A tyrosine, flanked by leucine and valine side chains and ringed by charged residues, marked the binding site on the target, a 4-vinyl reductase 4VR domain-containing protein from a Candidatus Lokiarchaeota archaeon. The binder was an 81-residue helical minibinder. All structures and binding changes described here were computed by a structure prediction model, and none was measured.

Target sequence: MSDTKALGKSINSIIEAFTSDKLAEDLIEESFGSEIQPNEYYPVDAFLGALEKIEKEYGELVLKSVGKNVMKHAAWPSNINDLESVLKSIDQAYQMNHQPSDPSVIGSYKFEKIDDDSYTITADNPYPCQFDLGLIEGAAKSFDKAARIDHKEGLCRKRGDNKCVYEIETIKL

Starting binder sequence: NSSSSSSELALSVISKFSSVIRALASFLRAVEEFEEAEDDDDGDEVDEDGRTAKERLEMNATMLMAAIDDFGDAIIVFLAS

Computed backbone of the complex, before any changes:
Amino acid sequence: MSDTKALGKSINSIIEAFTSDKLAEDLIEESFGSEIQPNEYYPVDAFLGALEKIEKEYGELVLKSVGKNVMKHAAWPSNINDLESVLKSIDQAYQMNHQPSDPSVIGSYKFEKIDDDSYTITADNPYPCQFDLGLIEGAAKSFDKAARIDHKEGLCRKRGDNKCVYEIETIKL
Amino acid sequence: NSSSSSSELALSVISKFSSVIRALASFLRAVEEFEEAEDDDDGDEVDEDGRTAKERLEMNATMLMAAIDDFGDAIIVFLAS
């Protein structure tokens, strides 16, 4: 969406993925033309371009690290304090970190509980799958858990579907 | 029986270990290139993508660390299963 924007705090996770200030500065300059202020909004298309460049130049695993860093730096209210509540709240946090805050425009991360420690998340937004895997794994890691994620076969945006479905089993460490 | 799930986790661990080994080899080559560029006072030379030897070393370090982290997470899931 050409007019949609993302919060700079979410974009700054790109910086956290690199071991070099120089490489992070270069990527930010190429993608946004300026430094990123945490409380300002920037075009989603520029952010997606930065993520695509990370994937092409550094590989999928570095892109997944970016997703983990987004979760590492996410600020949750004190009443959202366990893994299930965080996974349930990803969609609201997604909406709050984008402008307009409207799922018909920016998509969503729809949560469903299947059983204790078993969930699905459905992503019909423009963000890449490895980034999503990083978000879920990072959330689990923040609560001393591991996430076993099955990217549901037959439903994947990389294959031309309009959404991805992640089946998640959480494991207490 | 549930053995297929354990087999899938074990294959994931093995695959991710292989990725670490490949990333390590690439990193060590980048170290060699960086040391040669420093010895030859060629640190400002760039490759066809516009990157110096130091920048390529830093990129390879980033990729190796991501592979190690991913491998470690796979081990934890496997052992907890």

The binder's second helix lay along the site, running from target L23 and Y58, past L61 and V62, to K64, K68 and K141. Each trial was compared with the parent, the best design up to that point.

## Trial 1: D73N

D73N was predicted to destabilize the complex severely. In the second helix, binder D73 had formed salt bridges with target K68 and K141, close to the acidic E137. The variant could not be placed reliably. Since asparagine keeps the size of aspartate but lacks its charge, the charge probably mattered.

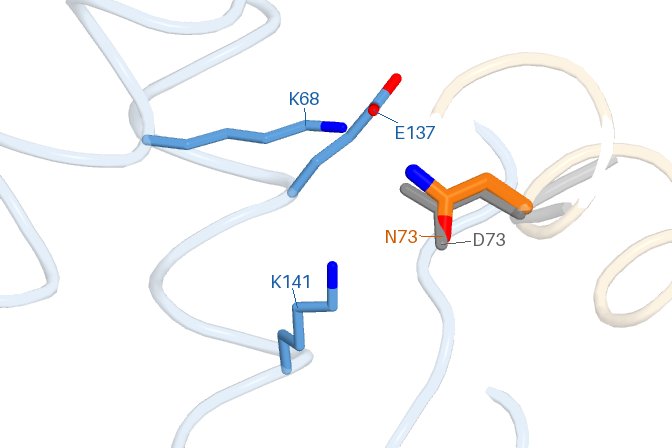
D73N laid onto the parent's pose near target K68, E137 and K141, with the old side chain gray, the new one orange and target residues blue. These views use one predicted model apiece and draw its polar contacts as dashes; only those that persist from model to model count as bonds in the text.

## Trial 2: D73E+A80S

Predicted binding for D73E+A80S was far weaker than for the parent, again with no dependable pose. Glutamate kept the charge but lengthened the side chain, while serine made polar a position that had rested against target I171. Either could have been responsible.

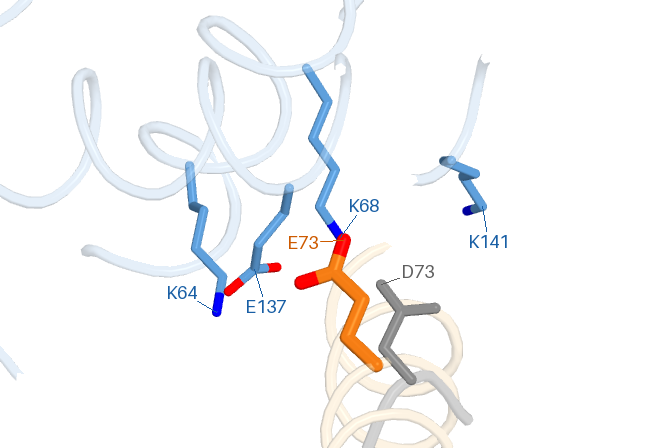
D73E laid onto the parent's pose, with target K64, K68, E137 and K141.

## Trial 3: S5N+M59F

Given S5N+M59F, the model expected greatly diminished binding. Binder S5, in the first helix, had hydrogen-bonded to target R148, and M59, in the second, had nestled against target L23 and Y58. A rigid ring may fit there less readily than flexible methionine, but the pose was uncertain and the two effects were inseparable.

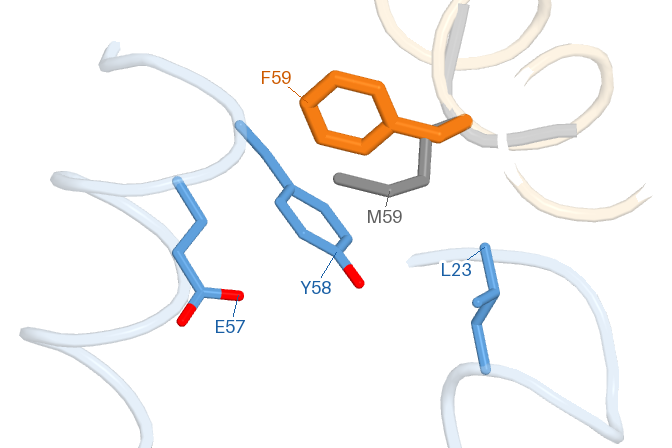
M59F beside target L23, E57 and Y58.

## Trial 4: E58K

E58K left the modelled complex about as stable as before. Binder E58 had only grazed target S20 and L23, and lysine similarly grazed D21 and L23, consistent with a peripheral position indifferent to charge. Binder T62 lost its hydrogen bond to target T19 without evident cost.

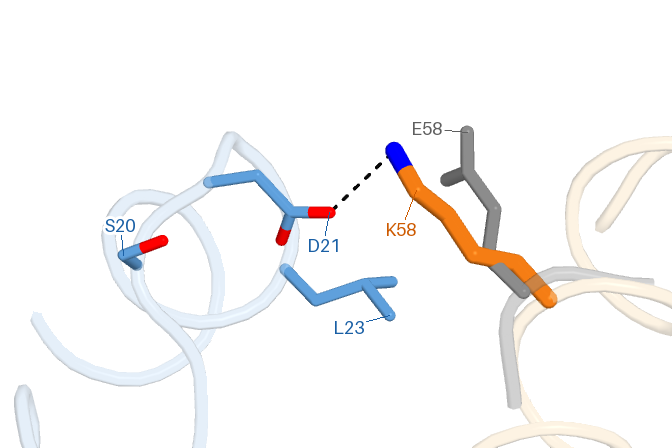
E58K near target S20, D21 and L23.

## Trial 5: D70E

The D70E variant seemed, by prediction, to bind far more weakly than the parent. Binder D70 had lain against target L61 and paired with K64, whereas the variant found no convincing placement. With charge preserved, the extra methylene was the likely difficulty.

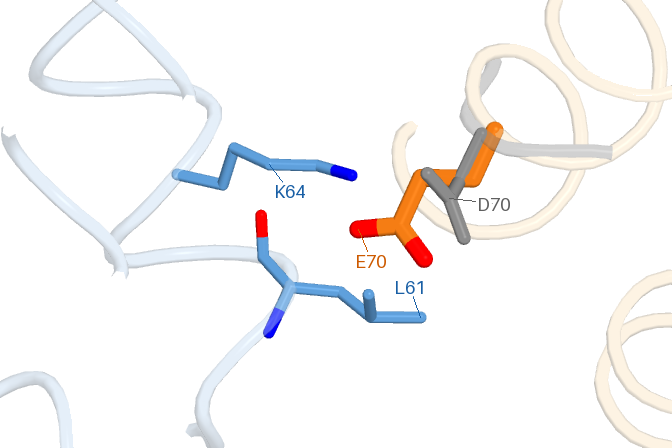
D70E laid onto the parent's pose, with target L61 and K64.

## Trial 6: T62S+A66N

With T62S+A66N, binding was expected to fall sharply, and the pose became unreliable. Binder T62 had hydrogen-bonded to target T19 and touched V62, while binder A66 sat against target L61 and V62. Losing threonine's methyl group, or forcing a larger, polar amide onto this hydrophobic surface, could each have disturbed the fit.

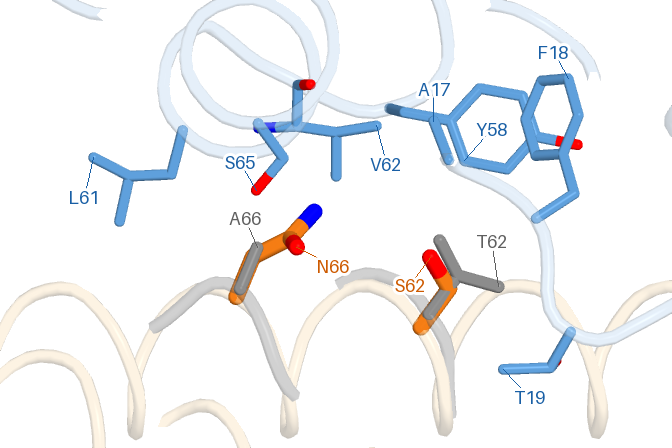
T62S+A66N laid onto the parent's pose, with target A17, F18, T19, Y58, L61, V62 and S65.

## Trial 7: E55R

E55R was predicted to stabilize the complex, and the variant became the parent. Early in the second helix, binder E55 had contacted target L23 while lying near the like-charged D26. Arginine kept the L23 contact and formed salt bridges with D26 and E30, and binder T62 settled against target T19. Removing an acid from beside an acidic patch plausibly explained the gain.

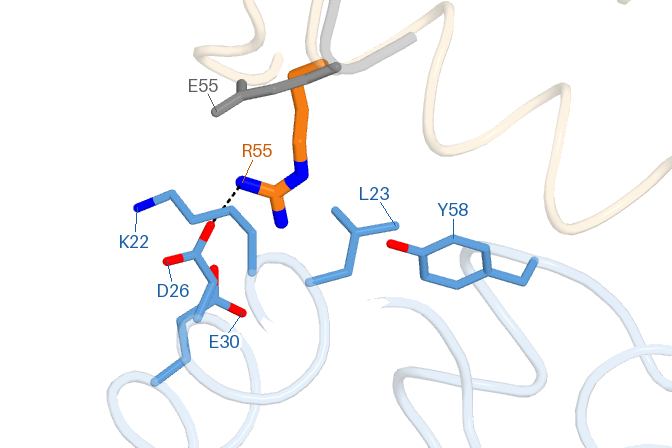
E55R with target K22, L23, D26, E30 and Y58.

## Trial 8: T62S+A80N

Computed binding strength for T62S+A80N was lower than for the parent. Serine retained the hydrogen bond to target T19 but gave up threonine's packing against target T19, Y58 and V62. Binder N80 rested on target I171, which alanine had by then only brushed, and binder E8 gained a salt bridge with target R148. The lost packing was a plausible cause, though not an isolated one.

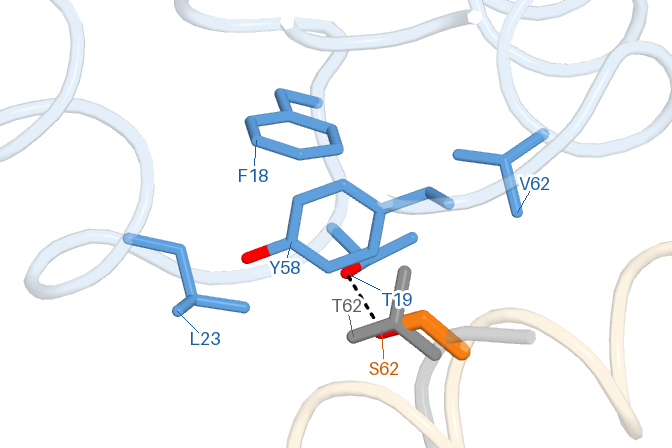
T62S among target F18, T19, L23, Y58 and V62.

## Trial 9: E8R+I76E

Given E8R+I76E, the model expected greatly improved binding, and both substitutions were carried forward. Late in the second helix, binder I76 had leaned on target L173; glutamate instead paired with K141, which binder D69 relinquished. Binder E58 also settled against target S20 and L23. In the first helix, E8 had lacked a steady contact, and R8 lay near the like-charged target R148. The contacts therefore pointed toward I76E, although neither substitution was tested alone.

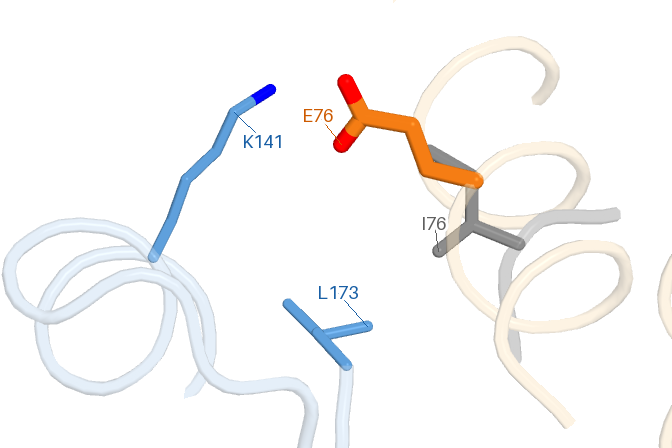
I76E with target K141 and L173.

## Trial 10: M65R+D70N

M65R+D70N left predicted stability essentially unchanged. Binder R65 kept methionine's contact with target T19 and added hydrogen bonds to the backbone of target E16 and F18. N70 stayed against target L61, exchanging the K64 salt bridge for a hydrogen bond. Length may thus have mattered more than charge at binder position 70, unless R65 masked a loss.

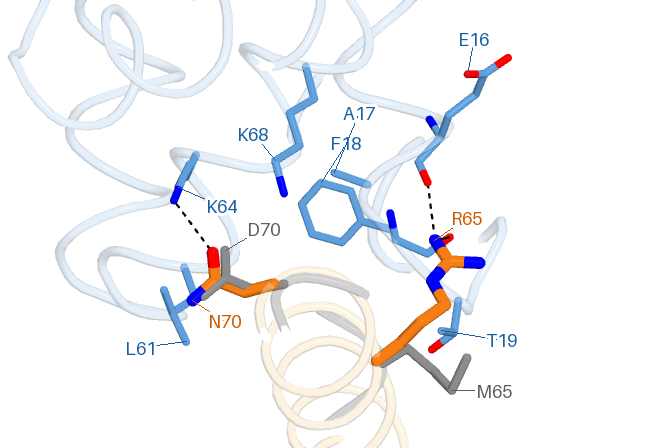
M65R+D70N with target E16, A17, F18, T19, L61, K64 and K68.

## Trial 11: R51H+R55G

Binding of R51H+R55G was modelled as far weaker than the parent's. R51, in the loop between the binder's helices, had formed a salt bridge with target E57, which histidine scarcely reached. Glycine lost the D26 bridge and most of the L23 contact, and could also have loosened the helix.

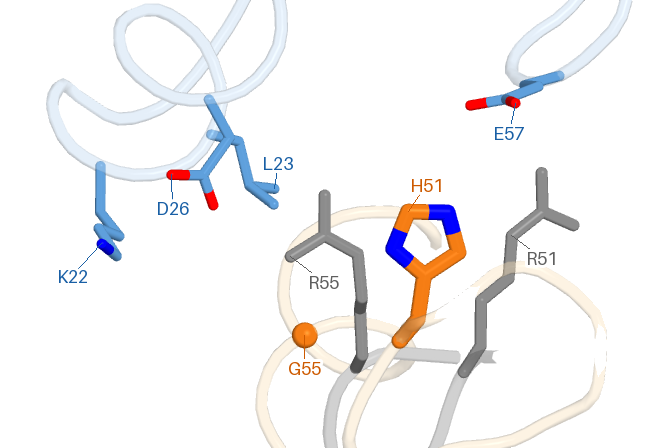
R51H+R55G with target K22, L23, D26 and E57.

## Trial 12: I68R

For I68R, the model expected diminished binding. Neither residue at this second-helix position touched the target steadily. Binder E58 lost contact with target S20, and binder K16 came near target R148, but the contacts offered no clear explanation.

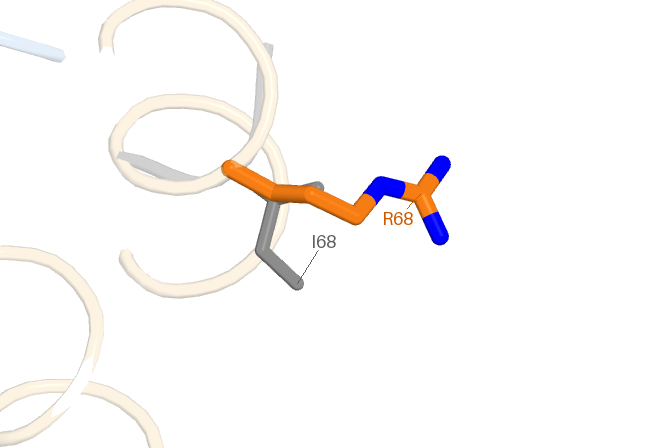
I68R, with no target residue close enough to be drawn.

## Trial 13: R29E

R29E had no appreciable effect on the computed complex. This first-helix position made no lasting contact with the target before or after, which probably explained why reversing its charge was tolerated.

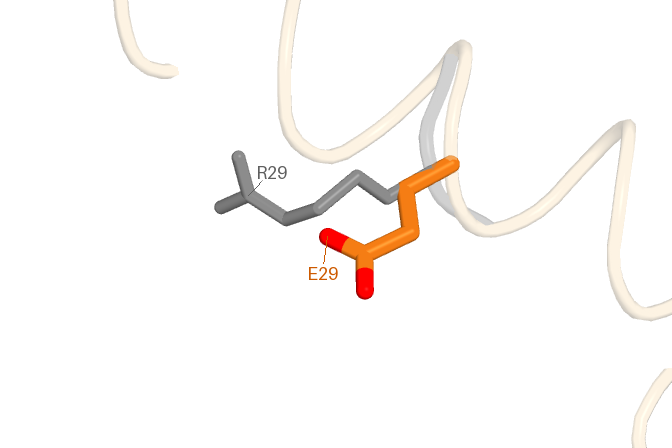
R29E, with no target residue within drawing range.

## Trial 14: M63V+A80L

Predicted binding for M63V+A80L was about level with the parent. Valine preserved binder M63's packing against target Y58, suggesting that a smaller hydrophobic residue sufficed. Binder A80 had touched target L173, whereas leucine only skimmed D144 and A146.

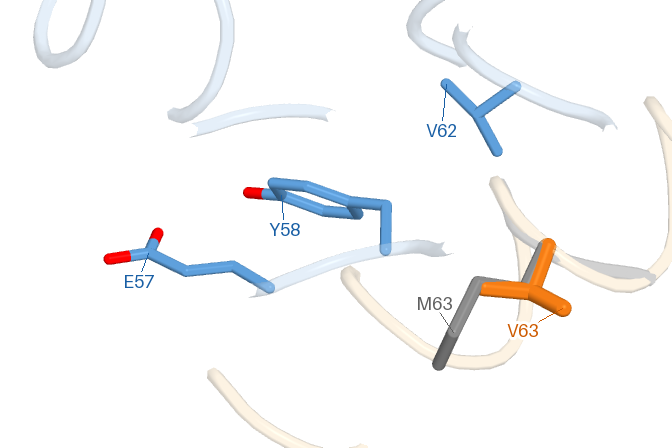
M63V beside target E57, Y58 and V62.

## Trial 15: R55K+E58D

Given R55K+E58D, expected binding was practically unaltered. Binder K55 kept the contact with target L23 but not the D26 salt bridge, D58 remained against target S20 and L23, and binder S5 regained its hydrogen bond to target R148. The bridge itself thus appeared dispensable with a long, basic side chain in place.

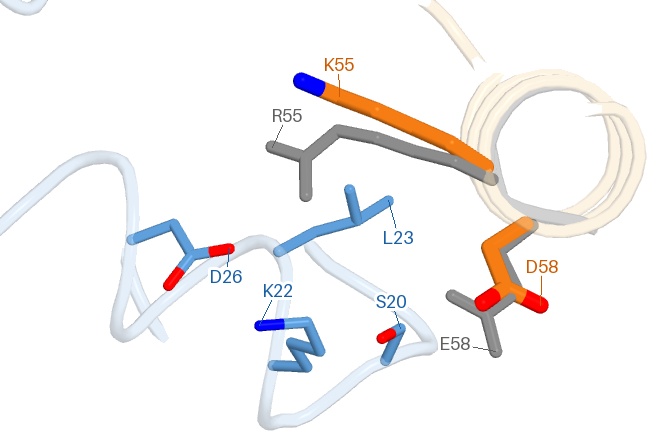
R55K+E58D with target S20, K22, L23 and D26.

## Trial 16: R51M+R55K

R51M+R55K strongly destabilized the predicted complex. Binder M51 lost arginine's salt bridge with target E57 and found no other partner, while K55 again rested on target L23 without bridging to D26. Because R55K had been tolerated alongside E58D, the loss of R51 was the likelier cause.

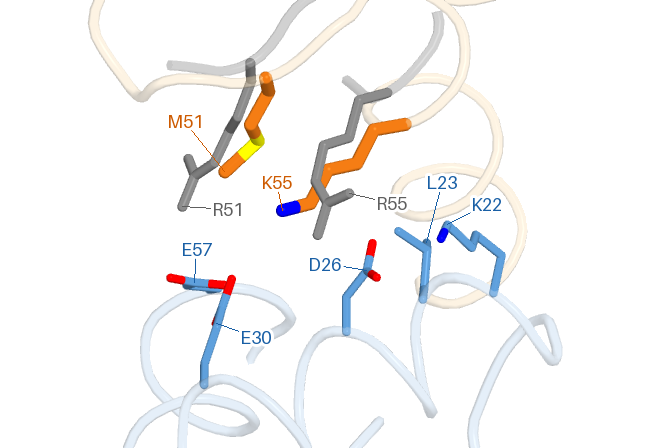
R51M+R55K with target K22, L23, D26, E30 and E57.

## Trial 17: M59G+D70Q

The M59G+D70Q variant was computed to bind far more weakly than the parent. Glycine all but abolished binder M59's packing against target L23 and Y58, and binder T62 also lost contact with that tyrosine. Q70 traded the target K64 salt bridge for hydrogen bonds to target S65 and the L61 backbone. Lost hydrophobic contact, a more flexible helix and the longer residue at position 70 could all have contributed.

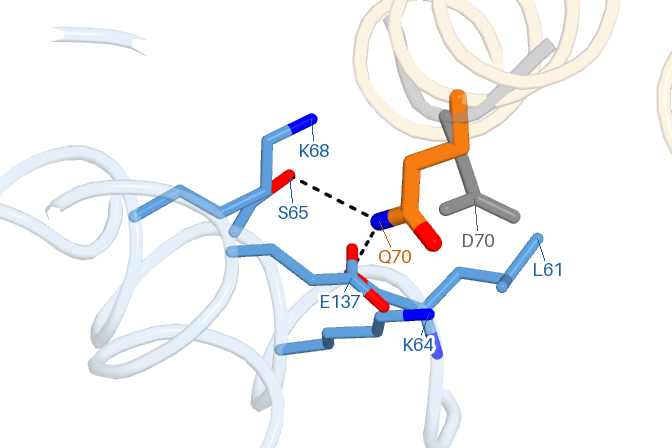
D70Q with target L61, K64, S65, K68 and E137.

## Trial 18: S19K

With S19K, the model expected much the same binding, and the parent was retained. Binder S19, in the first helix, had hardly reached target L61. Lysine lay against it, but the added contact apparently contributed little.

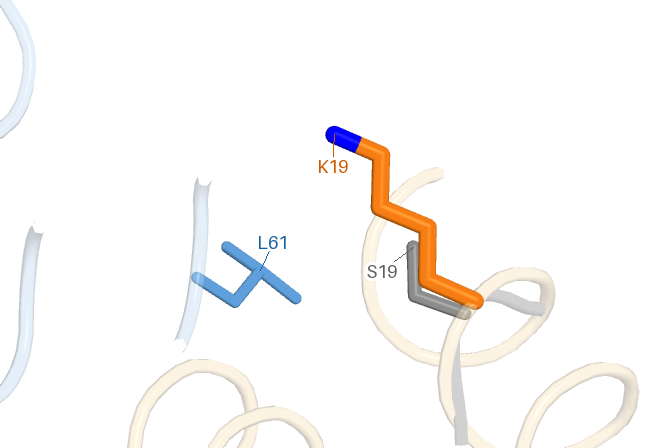
S19K next to target L61.

## What the target wanted

The best design was that of trial 9, carrying E8R+E55R+I76E. It had a confidently modelled interface and was predicted to bind far better than the starting design.

Final binder sequence: NSSSSSSRLALSVISKFSSVIRALASFLRAVEEFEEAEDDDDGDEVDEDGRTAKRRLEMNATMLMAAIDDFGDAIEVFLAS

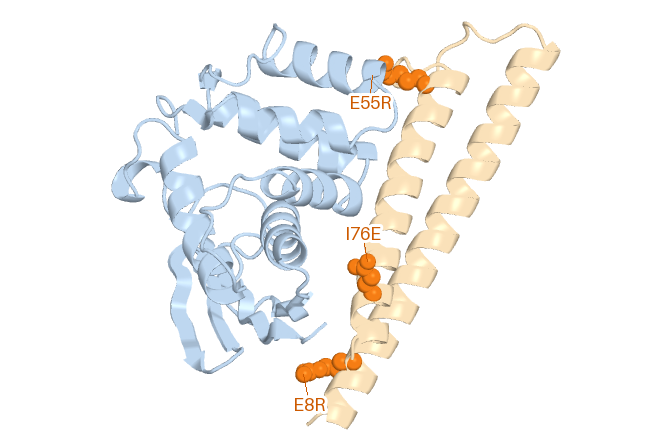
The final complex, with the target pale blue, the binder pale orange and side chains differing from the start as orange spheres.

The predictions favored a helix with a close-fitting, largely hydrophobic middle. Binder M59, T62, M63 and A66 covered target L23, Y58, L61 and V62, with threonine also hydrogen-bonding to target T19. Valine was tolerated at position 63, whereas variants altering 59, 62 or 66 all scored worse, though always with a second substitution present.

On either side, the predictions favored complementary charge. The acidic end of the site suited arginine at binder position 51, facing target E57, and a long, basic residue at 55, near target D26. The target's lysines suited acids at binder positions 69, 73 and 76, particularly aspartate at 73, and a short aspartate or possibly asparagine at 70. The changes to avoid were neutralizing D73, lengthening D70, replacing R51, returning an acid to position 55, and placing arginine at binder position 68.